Scientist: An arginine on one of the target's strands meets both antibody chains, with aromatic rings and an aspartate around it. It belongs to a treble clef zinc finger domain-containing protein from Streptomyces nodosus.

The target sequence is: MCGRTRSGNSRATPKPGRSLADLFPHVAAIWHPTLNGEVTPADVNPGSNKDRWWLCPRCRRAFLSTPHNRKRAALLCRSCSLS

The starting Fv is: VH: QVQLPESGPRLVKPSETLSLTCSVSGESINTPGHFWTWIRQHPGKGLEWIGNILSFVIPDYSPSLKTRLTISIDTSKNQFYLRLNSATAADTAVYYCARDVMIEVSSRSHGFAIDVWGQGTTVTVSS VL: DIVMTQSPLSLPVTPGEPASISCRSSQSLLDSDGITLLDWYLQKPGQSPQLLIYLVSNRASGVPDRFSGSGSGTYFTLKISRVEAEDVGVYYCMQFLKGPYTFGQGTKVEIK

The two are predicted to dock like this:
């Protein structure tokens, strides 16, 4: 079974001006300040499917999601989004 | 180092809009984990949290004021704002802007504190 | 809303003596991650409030070690081991567990 592709590389370094921080500052605003190690919103592409830590602006709890999902979804965690 | 001066009219007529500006200096208003907060103190009374905003995110409001309250942010000016519509004498208070920070306790746990306060501005709602 | 109740509301003190302020919440302030979300603030006469203690027992930067906080669940205590004249003001507890975030009524500490 061939089960991999490099064309959707979520690890790619963003080109200048095309990072999550550059294109989606509202998503970058909820990036978890400490749980992503040295990786910042400037280091990731908005289309990345790699799980990252976010801070829910309502309940202020940490949660996992991908940049791809965050740019398309409400900024709240799942629990706060459903209520 | 971080300073949060409040500004705006100090006298507001009943039914008009109470409007205040907080100018953030010493850091970017976009700093992750920093929530920008309004707190007020009625004459001779204690402190009341009004609401907060994280840059580019929908604000969070005290339910008692929610229907009259707007908190907004202008990241290019490094400022955030309080608008309270339909003011009454009950809105007479000292208004503080403040910085509310996330404090990491462990790798997955965190708390919060209001570590920087503005000097406060008195707003009187009177004819 | 979580109600925060302080006792006493007025606390006259003699310099050099200990002081104790209690704070009670209408529900536990322990979050699902095991963190208790209770802070203390001091408002000195004519000044803005300032952070004194965060997360029950942690002193903010510059706060002398004569201040200590303790407690769990719904009952919390702020202690001053030896009161100094500069410690006068109104002390507030505050819960950060659930919005709207709420303060106690305040405890006015003054020299008698």

How should I read the results?

Colleague: Every structure and effect here is a prediction, and none rests on a binding measurement. Numbering runs sequentially along each chain, and that arginine is target Arg60. Each mutant is compared with the template, the best design so far.

Scientist: What does light Phe96Gln do?

Colleague: The phenylalanine, in CDR-L3, only grazes target Arg60. The predicted effect is positive, and this mutant becomes the template. Glutamine hydrogen-bonds to Arg60, probably because its amide offers the acceptor that the ring lacks. CDR-H2 also gains contacts with target Ile30 and Arg58.

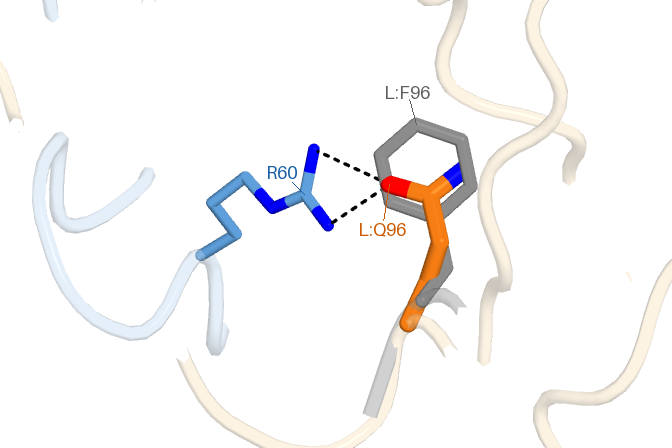
Light Phe96Gln beside target Arg60, with the old side chain gray, the new one orange and target residues blue. In every panel, a dashed line is a polar contact in that particular model; a bond that most other predictions lack is treated as absent in the text.

Scientist: And heavy Phe35Tyr+Val57Ile?

Colleague: Heavy Phe35, in CDR-H1, lies against target Leu55, Pro57 and Arg60, while heavy Val57, in CDR-H2, touches target Ile30, Pro57 and Leu75. The predicted effect is strongly negative, and no reliable binding arrangement emerges. Both side chains grow, so crowding is plausible, but neither can be singled out.

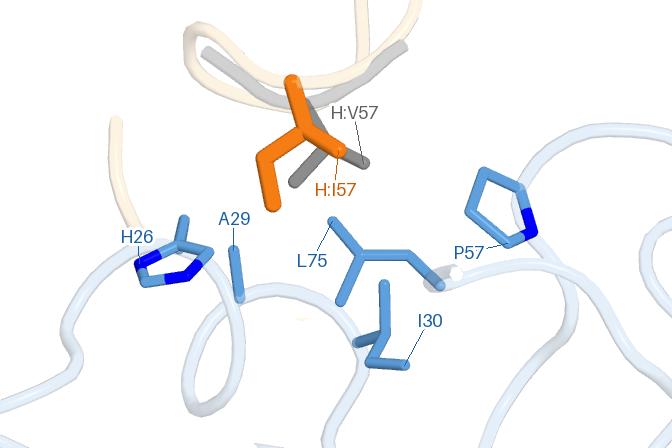
Heavy Val57Ile with target Ile30, Pro57 and Leu75.

Scientist: What about heavy Phe35Ser+Ile58Lys+Asp60Phe+Met102Gln?

Colleague: Besides the Phe35 ring, this replaces heavy Ile58, which skims target Arg58, and heavy Asp60, which forms a salt bridge with it. Heavy Met102, in CDR-H3, rests on target His32, Pro33 and Leu55. The mutant has a large negative predicted effect, with no dependable placement on the target. Lost nonpolar surface, a lost salt bridge and a lysine near an arginine could all contribute.

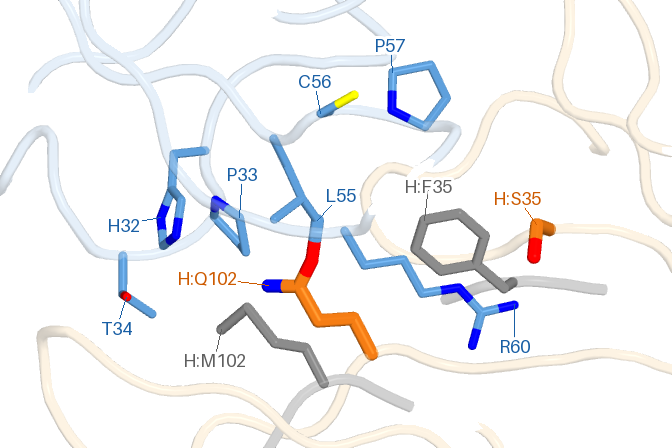
Heavy Met102Gln and Phe35Ser with target His32, Pro33, Leu55, Pro57 and Arg60.

Scientist: How does light Ser32Gly fare?

Colleague: This CDR-L1 serine hydrogen-bonds to target Arg61. The predicted effect is neutral, so the template stays. Glycine hardly reaches Arg61, and a backbone hydrogen bond from heavy Pro59 to target Arg58 also goes. The serine seems dispensable, perhaps because light Asp33 already pairs with Arg61.

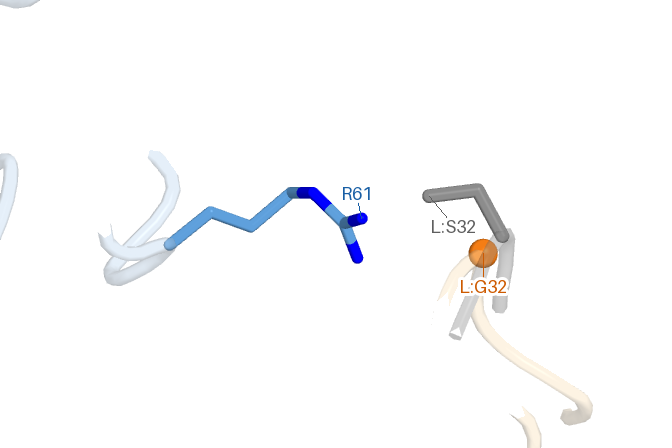
Light Ser32Gly beside target Arg61.

Scientist: Take heavy Phe35Leu + light Tyr101Leu.

Colleague: Both rings lie against target Arg60, and the CDR-L3 tyrosine also hydrogen-bonds to it. Here the predicted effect is sharply negative, and the complex cannot be modelled with confidence. Flat rings can stack against an arginine's guanidinium group, which leucine may mimic poorly, though the individual costs are unknown.

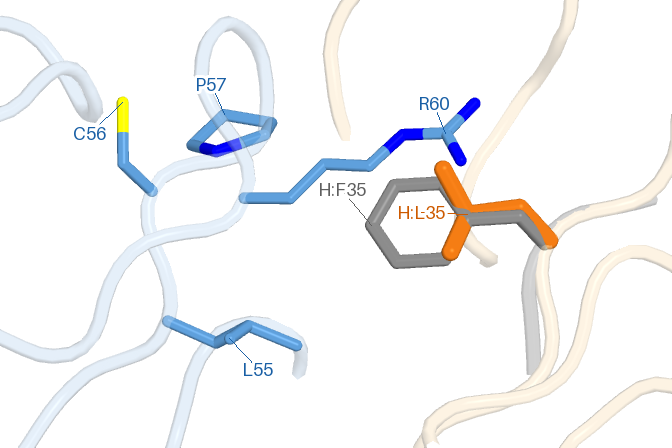
Heavy Phe35Leu with target Leu55, Pro57 and Arg60.

Scientist: What happens with heavy Phe35Trp+Phe56His+Asp100Glu + light Asp33Val?

Colleague: Along with Phe35, this changes heavy Phe56, which covers target Pro25 and His26 on a helix. Heavy Asp100 and light Asp33 form salt bridges with target Arg60 and Arg61, respectively. The predicted effect is negative by a wide margin. Histidine and glutamate keep their predecessors' contacts, but tryptophan misses target Pro57 and valine finds no stable partner. Contacts with target Arg58 weaken too. The missing Arg61 bridge and a poorly fitting larger ring are both plausible causes.

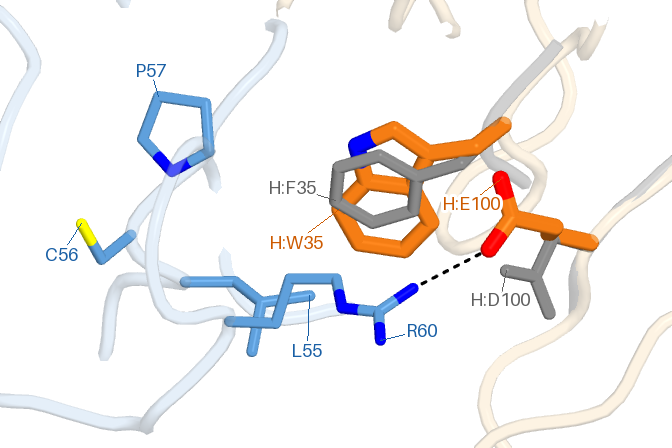
Heavy Phe35Trp and Asp100Glu with target Leu55, Pro57 and Arg60.

Scientist: And heavy Phe56Leu+Asp100Met?

Colleague: These are again the ring over target Pro25 and His26 and the acid paired with target Arg60. The predicted effect comes out negative. Leucine reaches only His26, while methionine touches Arg60 without balancing its charge. Either loss could explain the result.

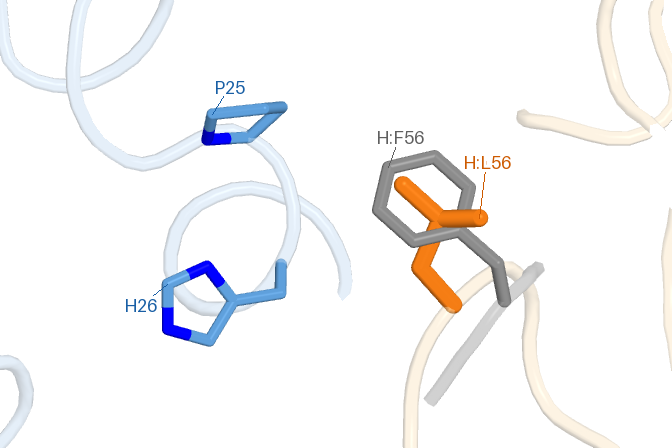
Heavy Phe56Leu with target Pro25 and His26.

Scientist: What of heavy Phe35Asp+Leu54Glu+Ser55Val+Phe56Leu?

Colleague: Between the two rings we have discussed, heavy Leu54 brushes target Ala29, Ile30 and Pro57, and heavy Ser55 just reaches Ala29. A strongly negative effect is predicted, with no trustworthy complex. Putting acids against this largely nonpolar patch probably costs them their water with little in return, but the mutations cannot be separated.

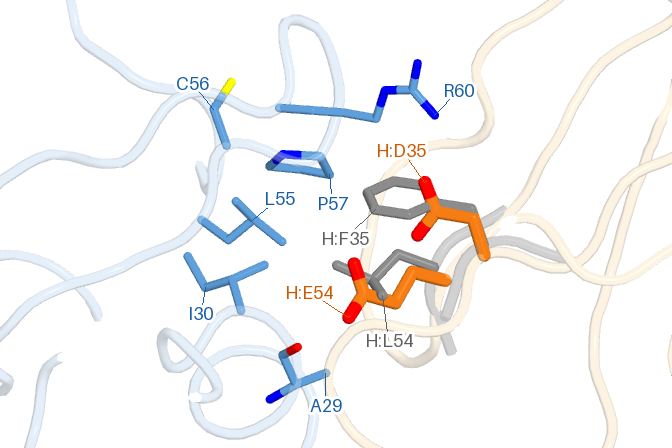
Heavy Phe35Asp and Leu54Glu, laid onto the template's pose, with target Ala29, Ile30, Leu55, Pro57 and Arg60.

Scientist: What does heavy Ile58Leu do?

Colleague: The isoleucine makes only glancing contact with target Arg58. The predicted effect is negligible, and the mutation is not kept. Leucine settles against target Leu76, apparently too peripheral a contact to matter.

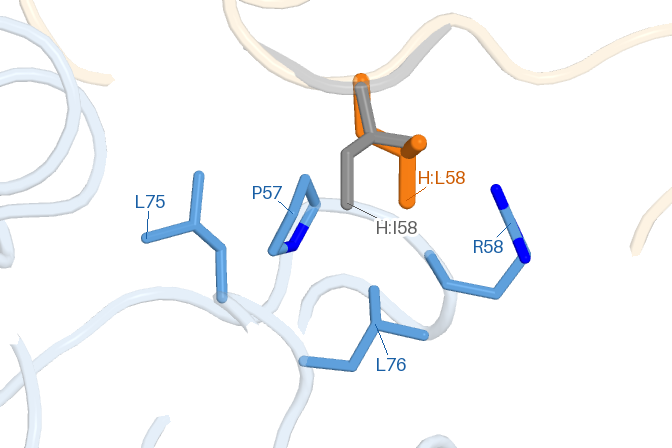
Heavy Ile58Leu with target Arg58, Leu75 and Leu76.

Scientist: How about heavy Met102Leu+Ser107Glu?

Colleague: The methionine touches target His32, Pro33 and Leu55, and the serine, also in CDR-H3, grazes target Leu35. Essentially no change is predicted, so the template stands. Leucine retains Pro33 and Leu55, while glutamate makes no lasting contact. Heavy Phe112 gains target Leu55 as heavy His110 loses it, and CDR-H2 sheds some contacts. Leucine looks like an adequate nonpolar substitute.

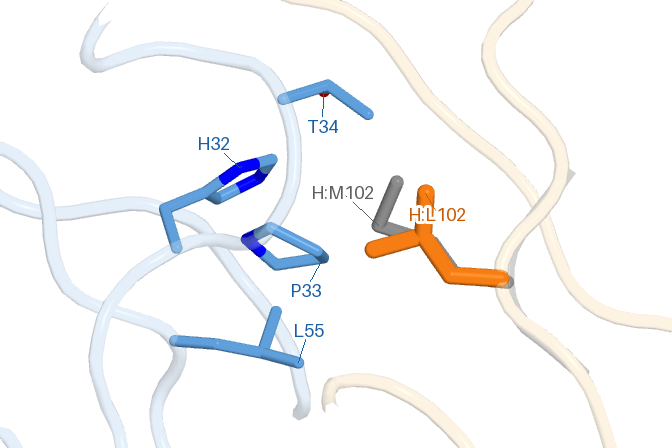
Heavy Met102Leu with target His32, Pro33 and Leu55.

Scientist: And heavy Glu104Asp+Phe112Arg?

Colleague: In CDR-H3, the glutamate lies against target Thr34 and hydrogen-bonds to it, and the phenylalanine flanks target Arg60. For this pair the predicted effect is negative. Aspartate keeps the hydrogen bond, and the new arginine still touches Arg60, but light Gln96 loses its bond there. Like charges side by side may disturb the site, although the shorter acid could contribute.

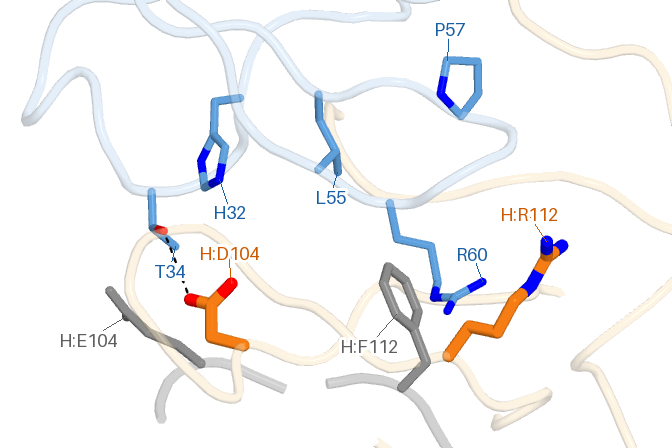
Heavy Phe112Arg and Glu104Asp with target Thr34, Leu55 and Arg60.

Scientist: What about heavy Gly33Asp+Phe35Ile+Ser55Gly + light Tyr101Phe?

Colleague: Heavy Gly33 sits loosely by target Pro33 and Leu55, and heavy Ser55 by target Ala29. Heavy Phe35 spans target Leu55, Pro57 and Arg60, and light Tyr101 hydrogen-bonds to Arg60. Together they have a negative predicted effect. Aspartate meets Pro33 and glycine stays near Ala29, but isoleucine keeps only Arg60, and phenylalanine lacks the hydroxyl for the hydrogen bond. CDR-H2 trades contacts, with heavy Phe56 leaving the target helix. The losses seem to outweigh the gains.

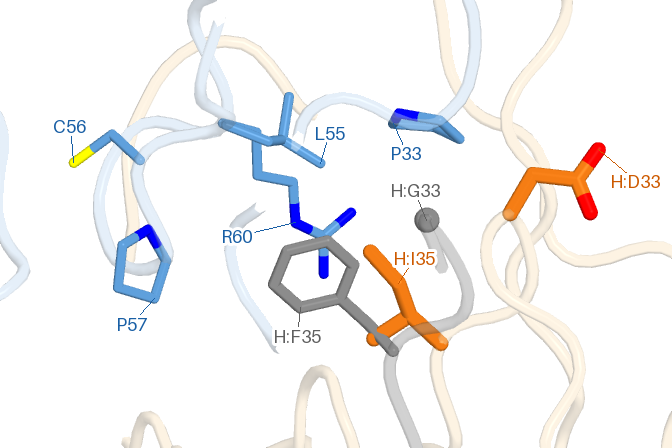
Heavy Phe35Ile and Gly33Asp with target Pro33, Leu55, Pro57 and Arg60.

Scientist: How does heavy Asn52Leu+Arg108Tyr fare?

Colleague: The CDR-H2 asparagine is at the fringe of target Arg60, and the CDR-H3 arginine leans on target Trp53. The predicted effect is negative. Tyrosine keeps Trp53 and adds target Leu35, while leucine remains marginal. However, heavy Pro59 and Asp60 lose their hold on target Arg58, salt bridge included, which suggests that CDR-H2 shifts unfavorably.

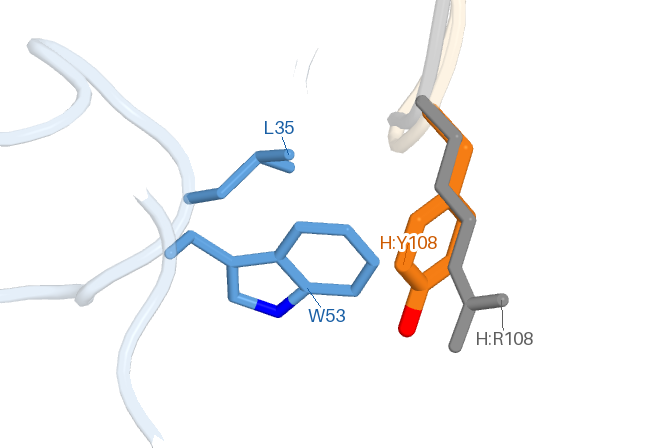
Heavy Arg108Tyr with target Leu35 and Trp53.

Scientist: What happens with heavy Pro32Leu+Ser55Val+Met102Leu+His110Asn?

Colleague: Heavy Pro32, in CDR-H1, touches target Pro33, heavy Ser55 grazes target Ala29, and heavy Met102 meets target His32, Pro33 and Leu55. Heavy His110 lies against target Leu55 and Arg61 and hydrogen-bonds to the Arg60 backbone. The predicted effect is strongly positive, making this the new template.

Heavy Leu32 spreads across target Ala29, Trp31 and Pro33. Heavy Asn110 keeps the backbone bond and adds one to target His32, while heavy Phe112 picks up target Leu55. Heavy Val55 stays marginal, and heavy Leu102 retains only Pro33. Broader nonpolar contact and the added hydrogen bond are likely contributors, but no mutation is isolated.

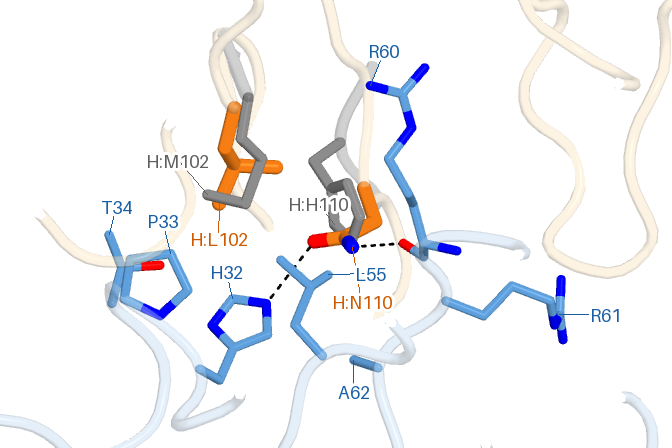
Heavy His110Asn and Met102Leu with target His32, Pro33, Leu55, Arg60 and Arg61.

Scientist: And heavy Val57Thr+Asp60Asn?

Colleague: In the new template, the valine touches target Pro57 and Leu75, and the aspartate forms a salt bridge with target Arg58. The prediction is a positive effect, and both mutations are kept. Threonine, similar in shape to valine, preserves those contacts, and heavy Leu54 closes onto Pro57. Asparagine hydrogen-bonds to Arg58 and to the Pro57 backbone. An amide can donate as well as accept, which may suit this loop, though the pair shares the credit.

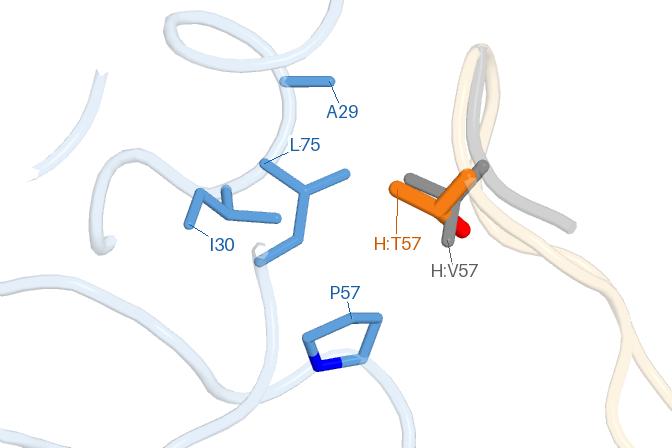
Heavy Val57Thr with target Pro57 and Leu75.

Scientist: Which design is best overall?

Colleague: That last mutant, which carries heavy Pro32Leu+Ser55Val+Val57Thr+Asp60Asn+Met102Leu+His110Asn + light Phe96Gln. Its interface is confidently modelled, and the predicted effect relative to the start is strongly positive.

Its sequence is: VH: QVQLPESGPRLVKPSETLSLTCSVSGESINTLGHFWTWIRQHPGKGLEWIGNILVFTIPNYSPSLKTRLTISIDTSKNQFYLRLNSATAADTAVYYCARDVLIEVSSRSNGFAIDVWGQGTTVTVSS VL: DIVMTQSPLSLPVTPGEPASISCRSSQSLLDSDGITLLDWYLQKPGQSPQLLIYLVSNRASGVPDRFSGSGSGTYFTLKISRVEAEDVGVYYCMQQLKGPYTFGQGTKVEIK

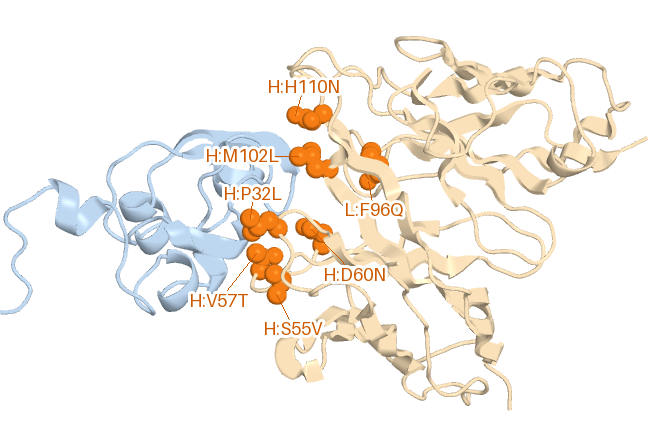
The whole final complex, with the target pale blue, the binder pale orange and side chains that differ from the start as orange spheres.

Scientist: So what does this target want from a binder?

Colleague: The predictions favor surrounding target Arg60 with an acid at heavy 100, rings at heavy 35, heavy 112 and light 101, and hydrogen-bond partners in light Gln96 and the light Tyr101 hydroxyl. Of those, only the glutamine's benefit is shown by a single mutation. Target Arg61 pairs with light Asp31 and Asp33, while light Ser32 appears optional.

They also favor nonpolar cover for the target's helices and nearby loop: heavy Phe56 over Pro25 and His26, heavy Leu32 over Ala29, Trp31, Pro33 and Pro41, and heavy Leu102 on Pro33. Near target Pro57 and Arg58, they favor a compact threonine at heavy 57 together with an amide at heavy 60.

They argue against removing the acids that pair with target Arg60 and Arg61, adding positive charge beside Arg60, or loosening the hold on target Arg58. Above all, they favor keeping heavy Phe35 against target Leu55, Pro57 and Arg60. Every mutant replacing it has a negative predicted effect, although each also carries other mutations.